# Design review of a minibinder against a Fusarium BTB domain-containing protein

The target is a BTB domain-containing protein from the Fusarium fujikuroi species complex.

Target sequence: MDFEPAVVKAMTLFLYCFDYESPADSSAMMFHAKVYQIADKYDIEALKRLAAMKYRTSIEAGWEMDSFPDAIALAYTITPSGDRGLRDIAVEITLKRLGKLMTQDTFCGMMRDNPEIAADIIRLTNRTCERVREYKCRTCTRVFLLGFPEFEEPYQLHYCPCCDTHHSSWRPEAGR

Starting binder sequence: MDEKLKKAFVEALAEGEEALGKNTGMSKAEKLEVFRSVRKQLAKSGLFKELGDEFDRIEERLAA

Structure prediction before any mutation:
């Protein structure tokens, strides 16, 4: 219900200027999440998209900052379960840095307090493992395991990692 | 609405009006149209009811 004055200013200025800036004396990650929230409340779809983009940029740059666990948790607090706009970003960036983040007491505490976030991370991890496929080189006949993100197809596999022979295409072995 | 939030909103409206006024690429009619769009969007929220006089004053300045 209650939005900070700076967040109200950001929404208002966006309506005039189609942009906003986070205040210098606050966490950018937290601020952009709150702008996403106010944009959703007032049905300003363009501001919602801009805030999500700025949220992504800020957590990519600031994942080591003290405010990072709070920014991840906030994405889940301020969005209903069907709104993945911030949650998918939060989970993606967290997974990239998970090894380091799990050494931090504050991050681990946040995960214990927010099991839904942990479940989403596990779900994304399982999806990545399911995309691992077995490939066989047509030249040296060696077999190797490769996984590609959903948006990157095996077309980027040009050279056998074992014999360095070039192939213009690769098919996974008949794995089912 | 909280008095702090109302004050911040009035200040943000004034800041937006100043930025709009400085835009040399827009005609007076175009600037007025932008403000009317801002006013329409904010009317959906109910905030308009508390700020109606302020919106009226801004619109008068842009039309002059």
């Amino acid at each position: 219900m209650d939005f900070e004055p700076a967040v109200v200013k950001a929404m208002t200025l966006f309506l005039y200027c189609f942009d906003y800036e986070s205040p210098a004396d606050s966490s950018a990650m937290m601020f952009h999440a709150k702008v996403y929230q106010i944009a959703d409340k007032y049905d300003i779809e363009a501001l919602k998209r801009l805030a999500a983009m700025k949220y992504r940029t800020s957590i990519e740059a600031g994942w080591e900052m003290d405010s990072f666990p709070d920014a991840i948790a906030l994405a889940y607090t301020i969005t209903p379960s069907g709104d993945r706009g911030l949650r998918d970003i939060a989970v993606e960036i967290t997974l990239k840095r998970l090894g380091k983040l799990m050494t931090q007491d504050t991050f681990c505490g946040m995960m214990r307090d927010n099991p839904e976030i942990a479940a989403d991370i596990i779900r994304l991890t399982n999806r990545t493992c399911e995309r691992v496929r077995e490939y066989k080189c047509r030249t040296c006949t060696r077999v190797f395991l490769l996984g590609f993100p959903e948006f990157e197809e095996p077309y980027q596999l040009h050279y056998c990692p074992c014999c360095d022979t070039h192939h213009s295409s690769w098919r996974p072995e008949a794995g089912r | 609405m909280d008095e702090k939030l109302k004050k911040a909103f009035v200040e943000a409206l004034a800041e937006g009006e100043e930025a709009l006024g400085k835009n040399t690429g827009m005609s007076k009619a175009e600037k007025l149209e932008v403000f009317r769009s801002v006013r329409k969007q904010l009317a959906k929220s109910g905030l308009f009811k508390e700020l109606g006089d302020e919106f009226d004053r801004i619109e008068e300045r842009l039309a002059a």

All structures and effects on binding described here are computed predictions, not measurements.

1. F9D+G16I is predicted to make the binder bind worse than the starting design, which serves as the template until a variant improves on it. In helix 1, an aromatic ring gives way to a carboxylate and a glycine to a branched side chain. Neither design is placed reliably on the target, so contacts cannot explain the loss.

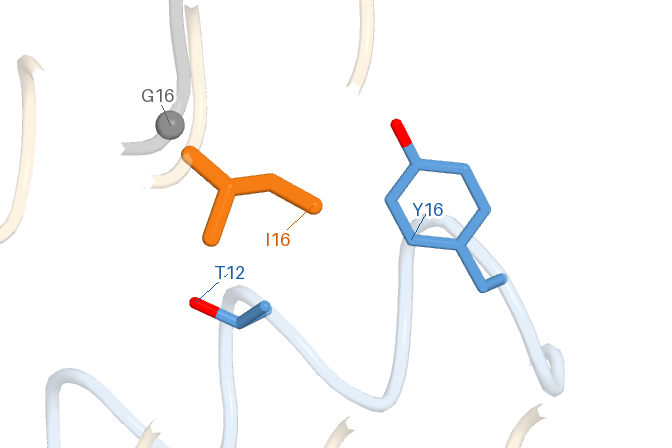
G16I near target Thr12 and Tyr16, with the old binder laid onto the new pose, the old side chain in gray, the new one in orange and target residues in blue. In every panel, a dashed line is a polar contact in that particular model; a bond that most other predictions lack is treated as absent in the text.

2. With L5V+V38I in place, predicted binding falls. The substitutions shorten a hydrophobic side chain in helix 1 and lengthen one in helix 2. The binding mode remains uncertain, and their effects cannot be separated.

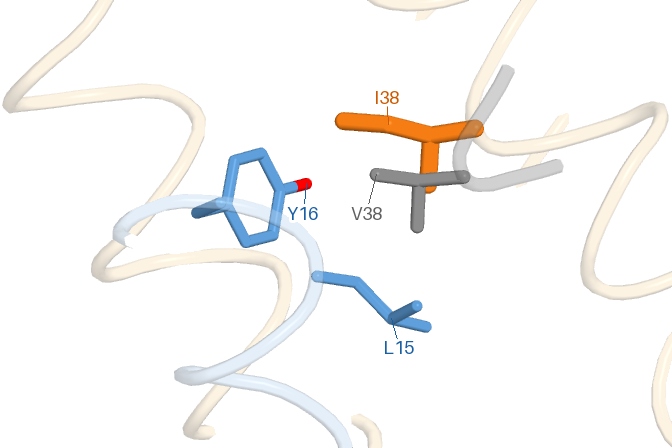
V38I with target Leu15 and Tyr16.

3. The L13F+L20Q variant is predicted to bind about as well as the template. An aromatic ring in helix 1, together with a polar amide in the following loop, still leaves the binder without a settled position.

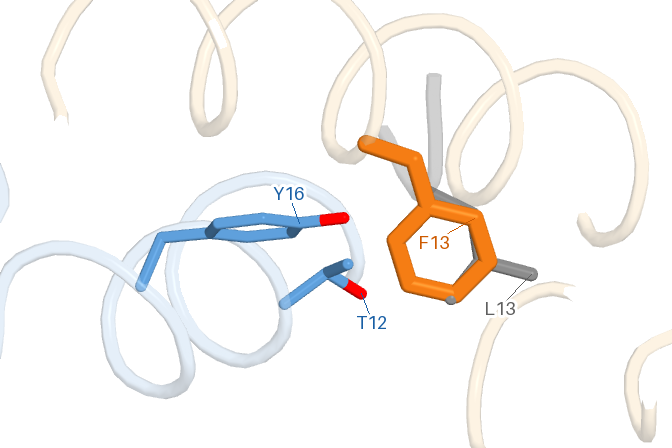
L13F with target Thr12 and Tyr16.

4. The L47I variant is expected to bind about as strongly as the template and is not kept. The new loop isoleucine rests against target Tyr42, whereas the leucine could not be placed reliably, but that contact brings no evident advantage here.

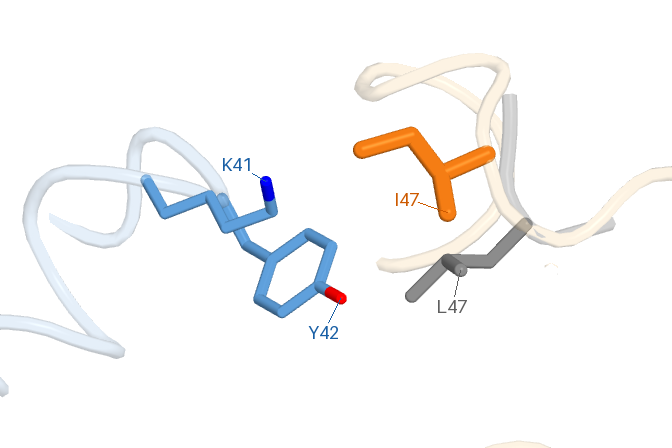
L47I near target Lys41 and Tyr42, with the old binder laid onto the new pose.

5. In the predictions, the G16M variant seems to bind less strongly than the template. Both variants that enlarge binder Gly16 in helix 1 fare worse, which may mean that room is limited there, though no dependable structure confirms it.

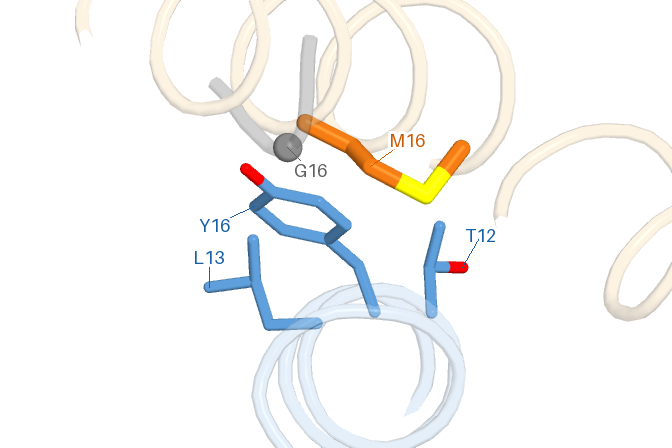
G16M with target Thr12, Leu13 and Tyr16.

6. The predicted affinity of the A19R+S45H variant comes out far ahead of the template's, and the binder now takes a well-defined position. Binder Arg19 in helix 1 lies against target Leu13. Binder His45 in helix 2 leans on target Tyr42 and hydrogen-bonds to its backbone. The longer side chains plausibly reach surfaces that alanine and serine cannot, although neither can be credited alone. This variant becomes the template.

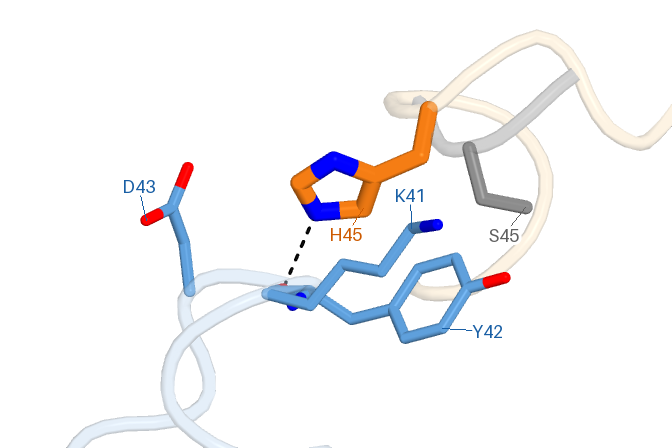
S45H with target Lys41, Tyr42 and Asp43.

7. Q41R+H45S makes the binder bind far worse in the model. In the template, Gln41 of helix 2 touches target Leu15 and Ile44 while His45 holds target Tyr42, but the variant has no reliable placement. Losing the histidine's ring and hydrogen bond is a plausible cause, and the added charge at position 41 may also contribute.

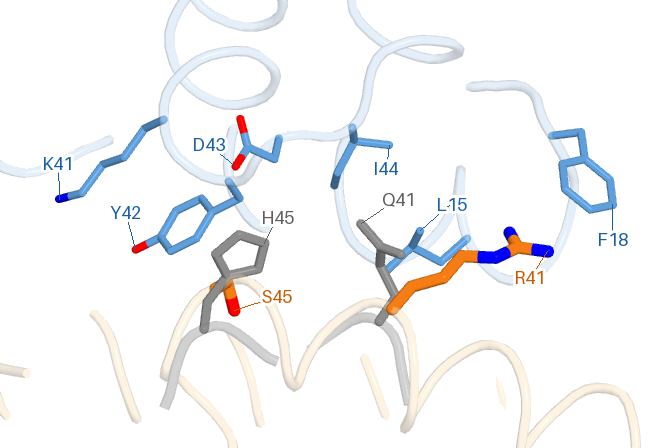
Q41R+H45S with target Leu15, Tyr42, Asp43 and Ile44.

8. With F9L in place, predicted binding falls. Binder Phe9 in helix 1 spans target Val8 and Met11, while leucine reaches only Val8. This nonpolar patch apparently rewards the size of the ring as well as its hydrophobicity.

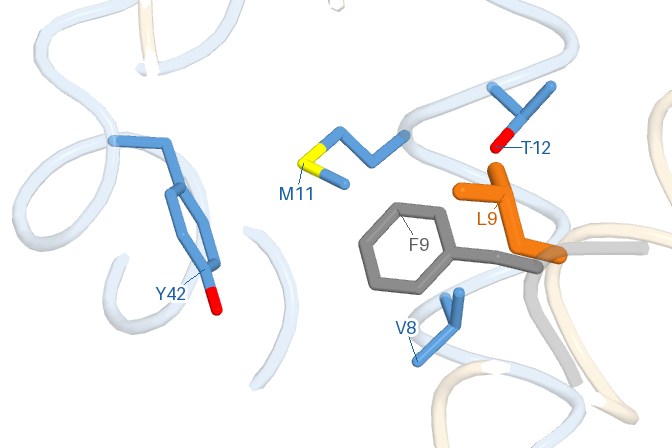
F9L with target Val8, Met11, Thr12 and Tyr42.

9. The R19Y+L20V variant is predicted to bind far worse. The template sets Arg19 against target Leu13 and loop residue Leu20 against target Tyr16, whereas the variant loses its defined position. Exchanging a flexible cation for a rigid ring, shortening the leucine, or both could be responsible.

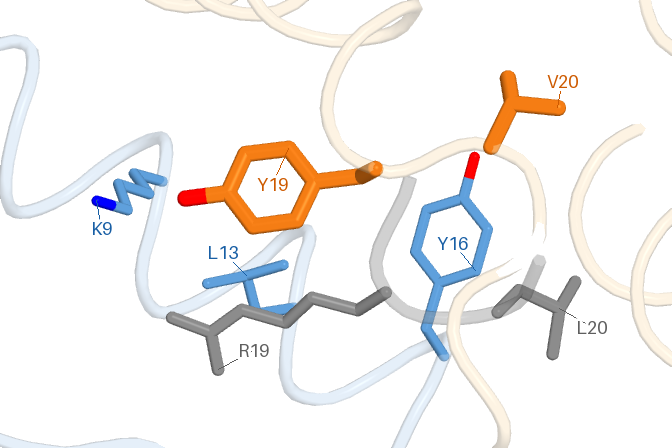
R19Y+L20V near target Lys9, Leu13 and Tyr16, with the variant laid onto the earlier design's pose.

10. The V34W variant is expected to bind far less strongly. Binder Val34 in helix 2 contacts target Tyr16, and with tryptophan there the complex becomes uncertain. The indole is probably too bulky for a space that suits valine.

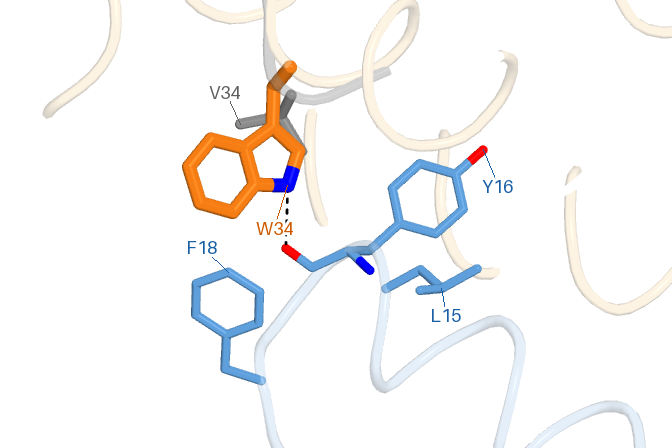
V34W with target Leu15, Tyr16 and Phe18.

11. It seems from the model that the A12M variant binds more strongly than the template. Binder Ala12 in helix 1 touches target Lys9 and Thr12, and methionine keeps both while extending to Leu13. Its flexible, nonpolar chain likely covers more of the target helix. Elsewhere, binder Lys4 gains a salt bridge to target Asp2, and binder Phe9 and Glu11 meet target Tyr16 and Lys9, respectively. In exchange, binder Ala8 leaves target Pro5, binder Leu13 leaves target Tyr16, and binder Glu15 loses its salt bridge to target Lys9. A12M is carried into the template.

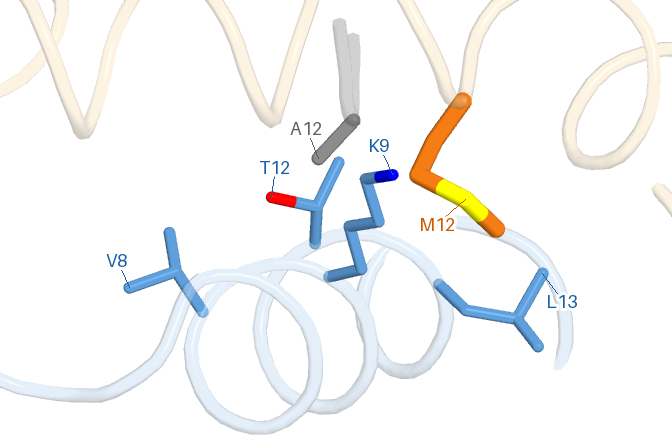
A12M with target Val8, Lys9, Thr12 and Leu13.

12. The computed affinity of the A8N variant comes out far behind the template's. Binder Ala8 in helix 1 sits against target Val8, but asparagine finds no lasting partner, suggesting that a larger, polar group fits poorly there. The contacts that binder Lys4, Phe9 and Glu11 gained with A12M disappear. Binder Leu13 and Glu15 recover their earlier partners and binder Phe48 reaches target Met11, evidently without making up the loss.

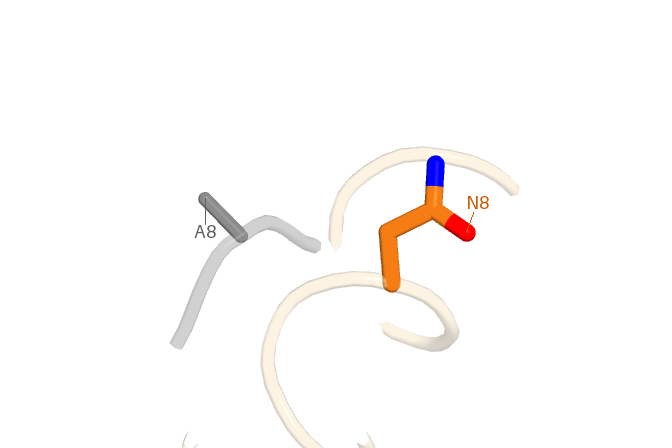
A8N, with the old binder laid onto the new pose and no target residue close enough to be drawn.

13. L42F+L47E is predicted to make binding far worse. Binder Leu42 in helix 2 contacts target Leu15 and binder Leu47 contacts target Tyr42, but the variant cannot be placed with confidence. Crowding by the ring and a charge at a nonpolar contact are both possible causes.

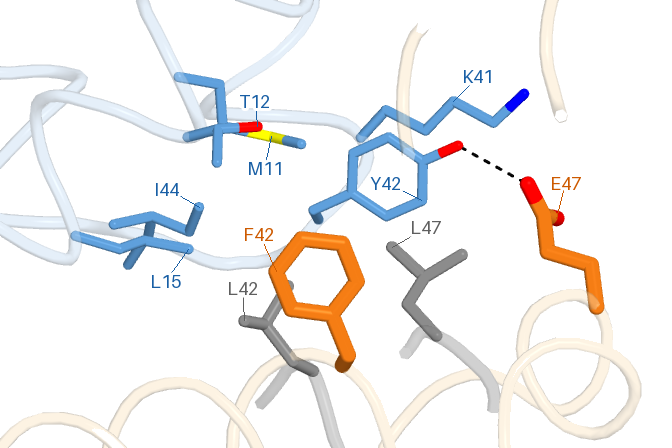
L42F+L47E with target Met11, Leu15, Tyr42 and Ile44.

14. With A8N+Q41R in place, predicted binding falls sharply. Binder Asn8 again fails to hold target Val8, while Arg41 touches target Asp43, as Gln41 does in the current template. Binder Phe9 loses target Thr12 and Tyr16, and binder Glu11 loses its packing against target Lys9. The large cost of A8N alone could account for this result.

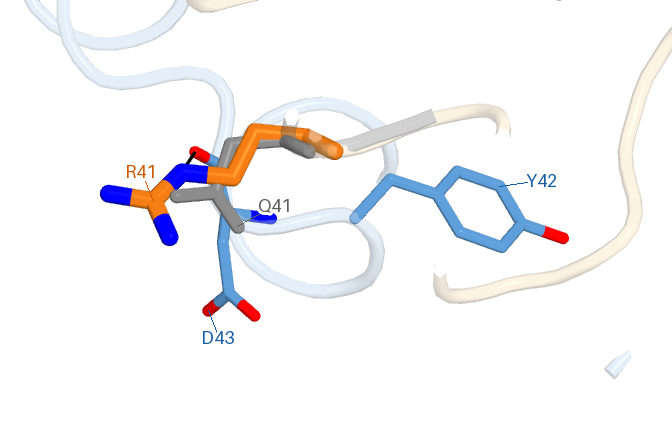
Q41R with target Tyr42 and Asp43.

15. The Q41R variant is predicted to bind worse. Arginine keeps the contact with target Asp43 but forms no salt bridge, despite the opposite charges. Binder Phe48 gains target Met11, while binder Lys4 loses its salt bridge to target Asp2 and binder Phe9 leaves target Tyr16, so the cost may be indirect. The loss is smaller than for Q41R+H45S, which hints that His45 matters, although the templates differ.

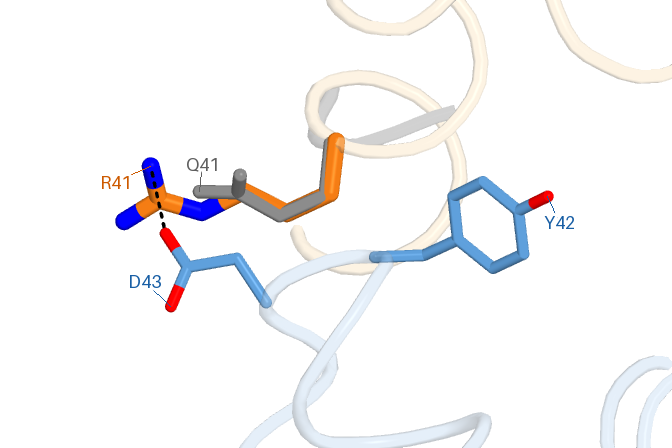
Q41R beside target Tyr42 and Asp43.

16. The K4D+R19H variant is expected to bind far less strongly. In helix 1, Asp4 merely touches target Met1, where Lys4 paired with target Asp2. Binder His19 keeps arginine's contacts with target Leu13 and Cys17 but lacks its salt bridge to Glu21. Lost charge pairing is the likely explanation, though the share of each substitution is unknown.

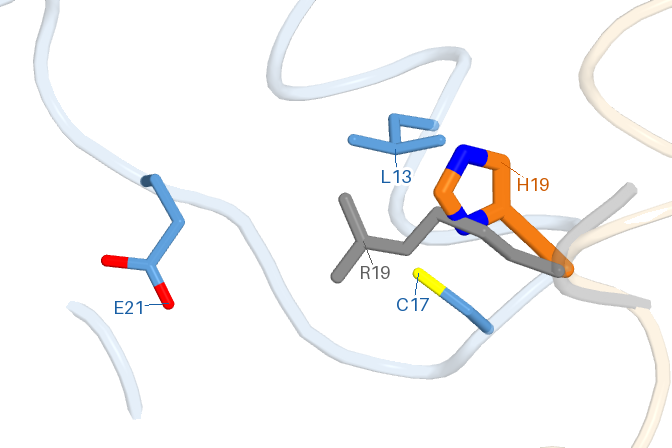
R19H with target Leu13, Cys17 and Glu21.

17. As modelled, the N23T variant seems to bind far less strongly than the template. Binder Asn23, in the loop after helix 1, hydrogen-bonds to the backbone of target Cys17 and Phe18. With threonine, no clear binding mode remains. Its short, branched side chain probably cannot reproduce the reach and geometry of the amide.

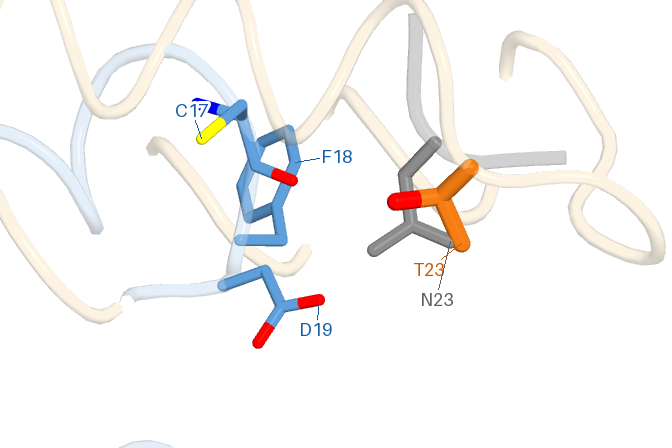
N23T near target Cys17, Phe18 and Asp19, with the variant laid onto the earlier design's pose.

18. The predicted affinity of the L47I variant, set against the current template, comes out ahead. Isoleucine keeps leucine's contact with target Tyr42, and neighbouring binder Phe48 now reaches target Met11. Branching closer to the backbone may adjust the loop favorably. The same substitution is neutral in the starting design, so its benefit appears to depend on the substitutions adopted since. L47I joins the template.

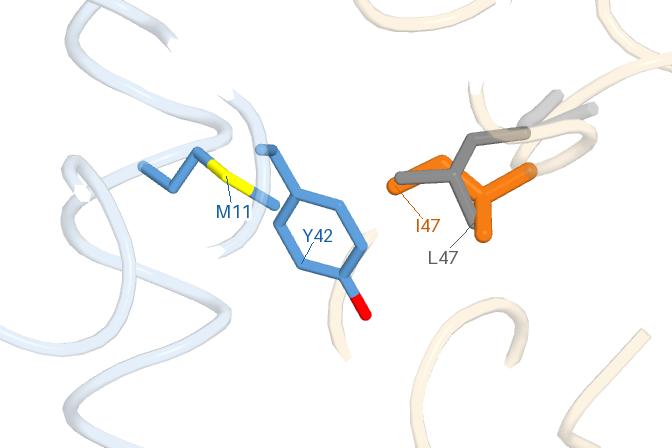
L47I with target Met11 and Tyr42.

19. A8N makes the updated template bind far worse in the prediction. Once more, asparagine gives up the contact with target Val8 and finds no stable replacement. Binder Glu11 loses both its packing and its salt bridge with target Lys9, binder Glu15 leaves target Leu13 to pair with that lysine, and binder Leu13 meets target Tyr16. The repeated pattern suggests that asparagine disturbs the seating of helix 1.

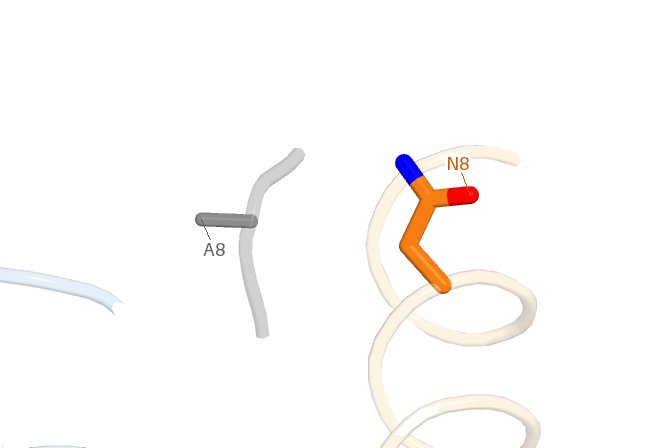
A8N, with the old binder laid onto the new pose and no target residue near enough to show.

The best design is A12M+A19R+S45H+L47I, from variant 18. It has a confidently modelled interface and is predicted to bind far better than the starting design.

Final binder sequence: MDEKLKKAFVEMLAEGEERLGKNTGMSKAEKLEVFRSVRKQLAKHGIFKELGDEFDRIEERLAA

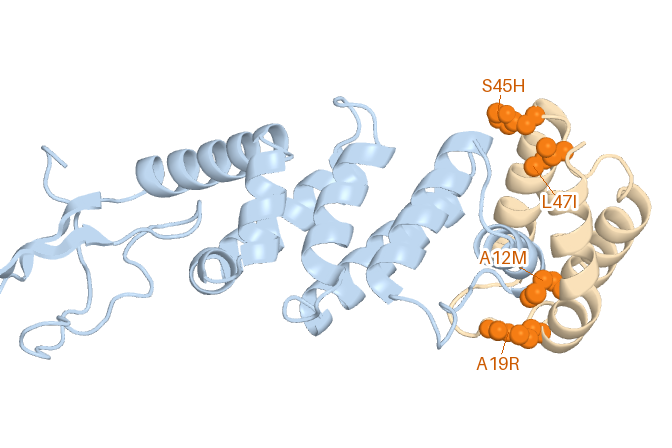
The final complex, with the target in pale blue, the binder in pale orange and the side chains that differ from the start as orange spheres.

Against this target, the predictions favor a largely hydrophobic interface supported by specific polar contacts. Binder helix 1 covers target Val8, Lys9, Thr12, Leu13 and Tyr16, and does best with a small alanine at position 8, an aromatic ring at 9 and a long, nonpolar methionine at 12. Binder Arg19 combines packing with a salt bridge to target Glu21, and binder Glu11 pairs with target Lys9. In the following loop, the favored residue at 23 is asparagine, whose amide meets the backbone of target Cys17 and Phe18.

In helix 2, binder Val34, Phe35, Val38 and Leu42 cover the nonpolar surface around target Leu15, Phe18 and Ile44. Target Tyr42 is best served by isoleucine at binder position 47 and histidine at 45, which in the final model hydrogen-bonds to target Asp43. Helix 3 adds contacts with target Leu15, Tyr16 and Phe18, but its preferences are untested.

The predictions disfavor asparagine at binder position 8, leucine at 9, threonine at 23, tryptophan at 34, arginine at 41 and, in the starting design, methionine at 16. Paired substitutions also argue, less specifically, against removing the positive charges at 4 and 19, shortening Leu20 or His45, enlarging Leu42, or placing an acidic side chain at 47.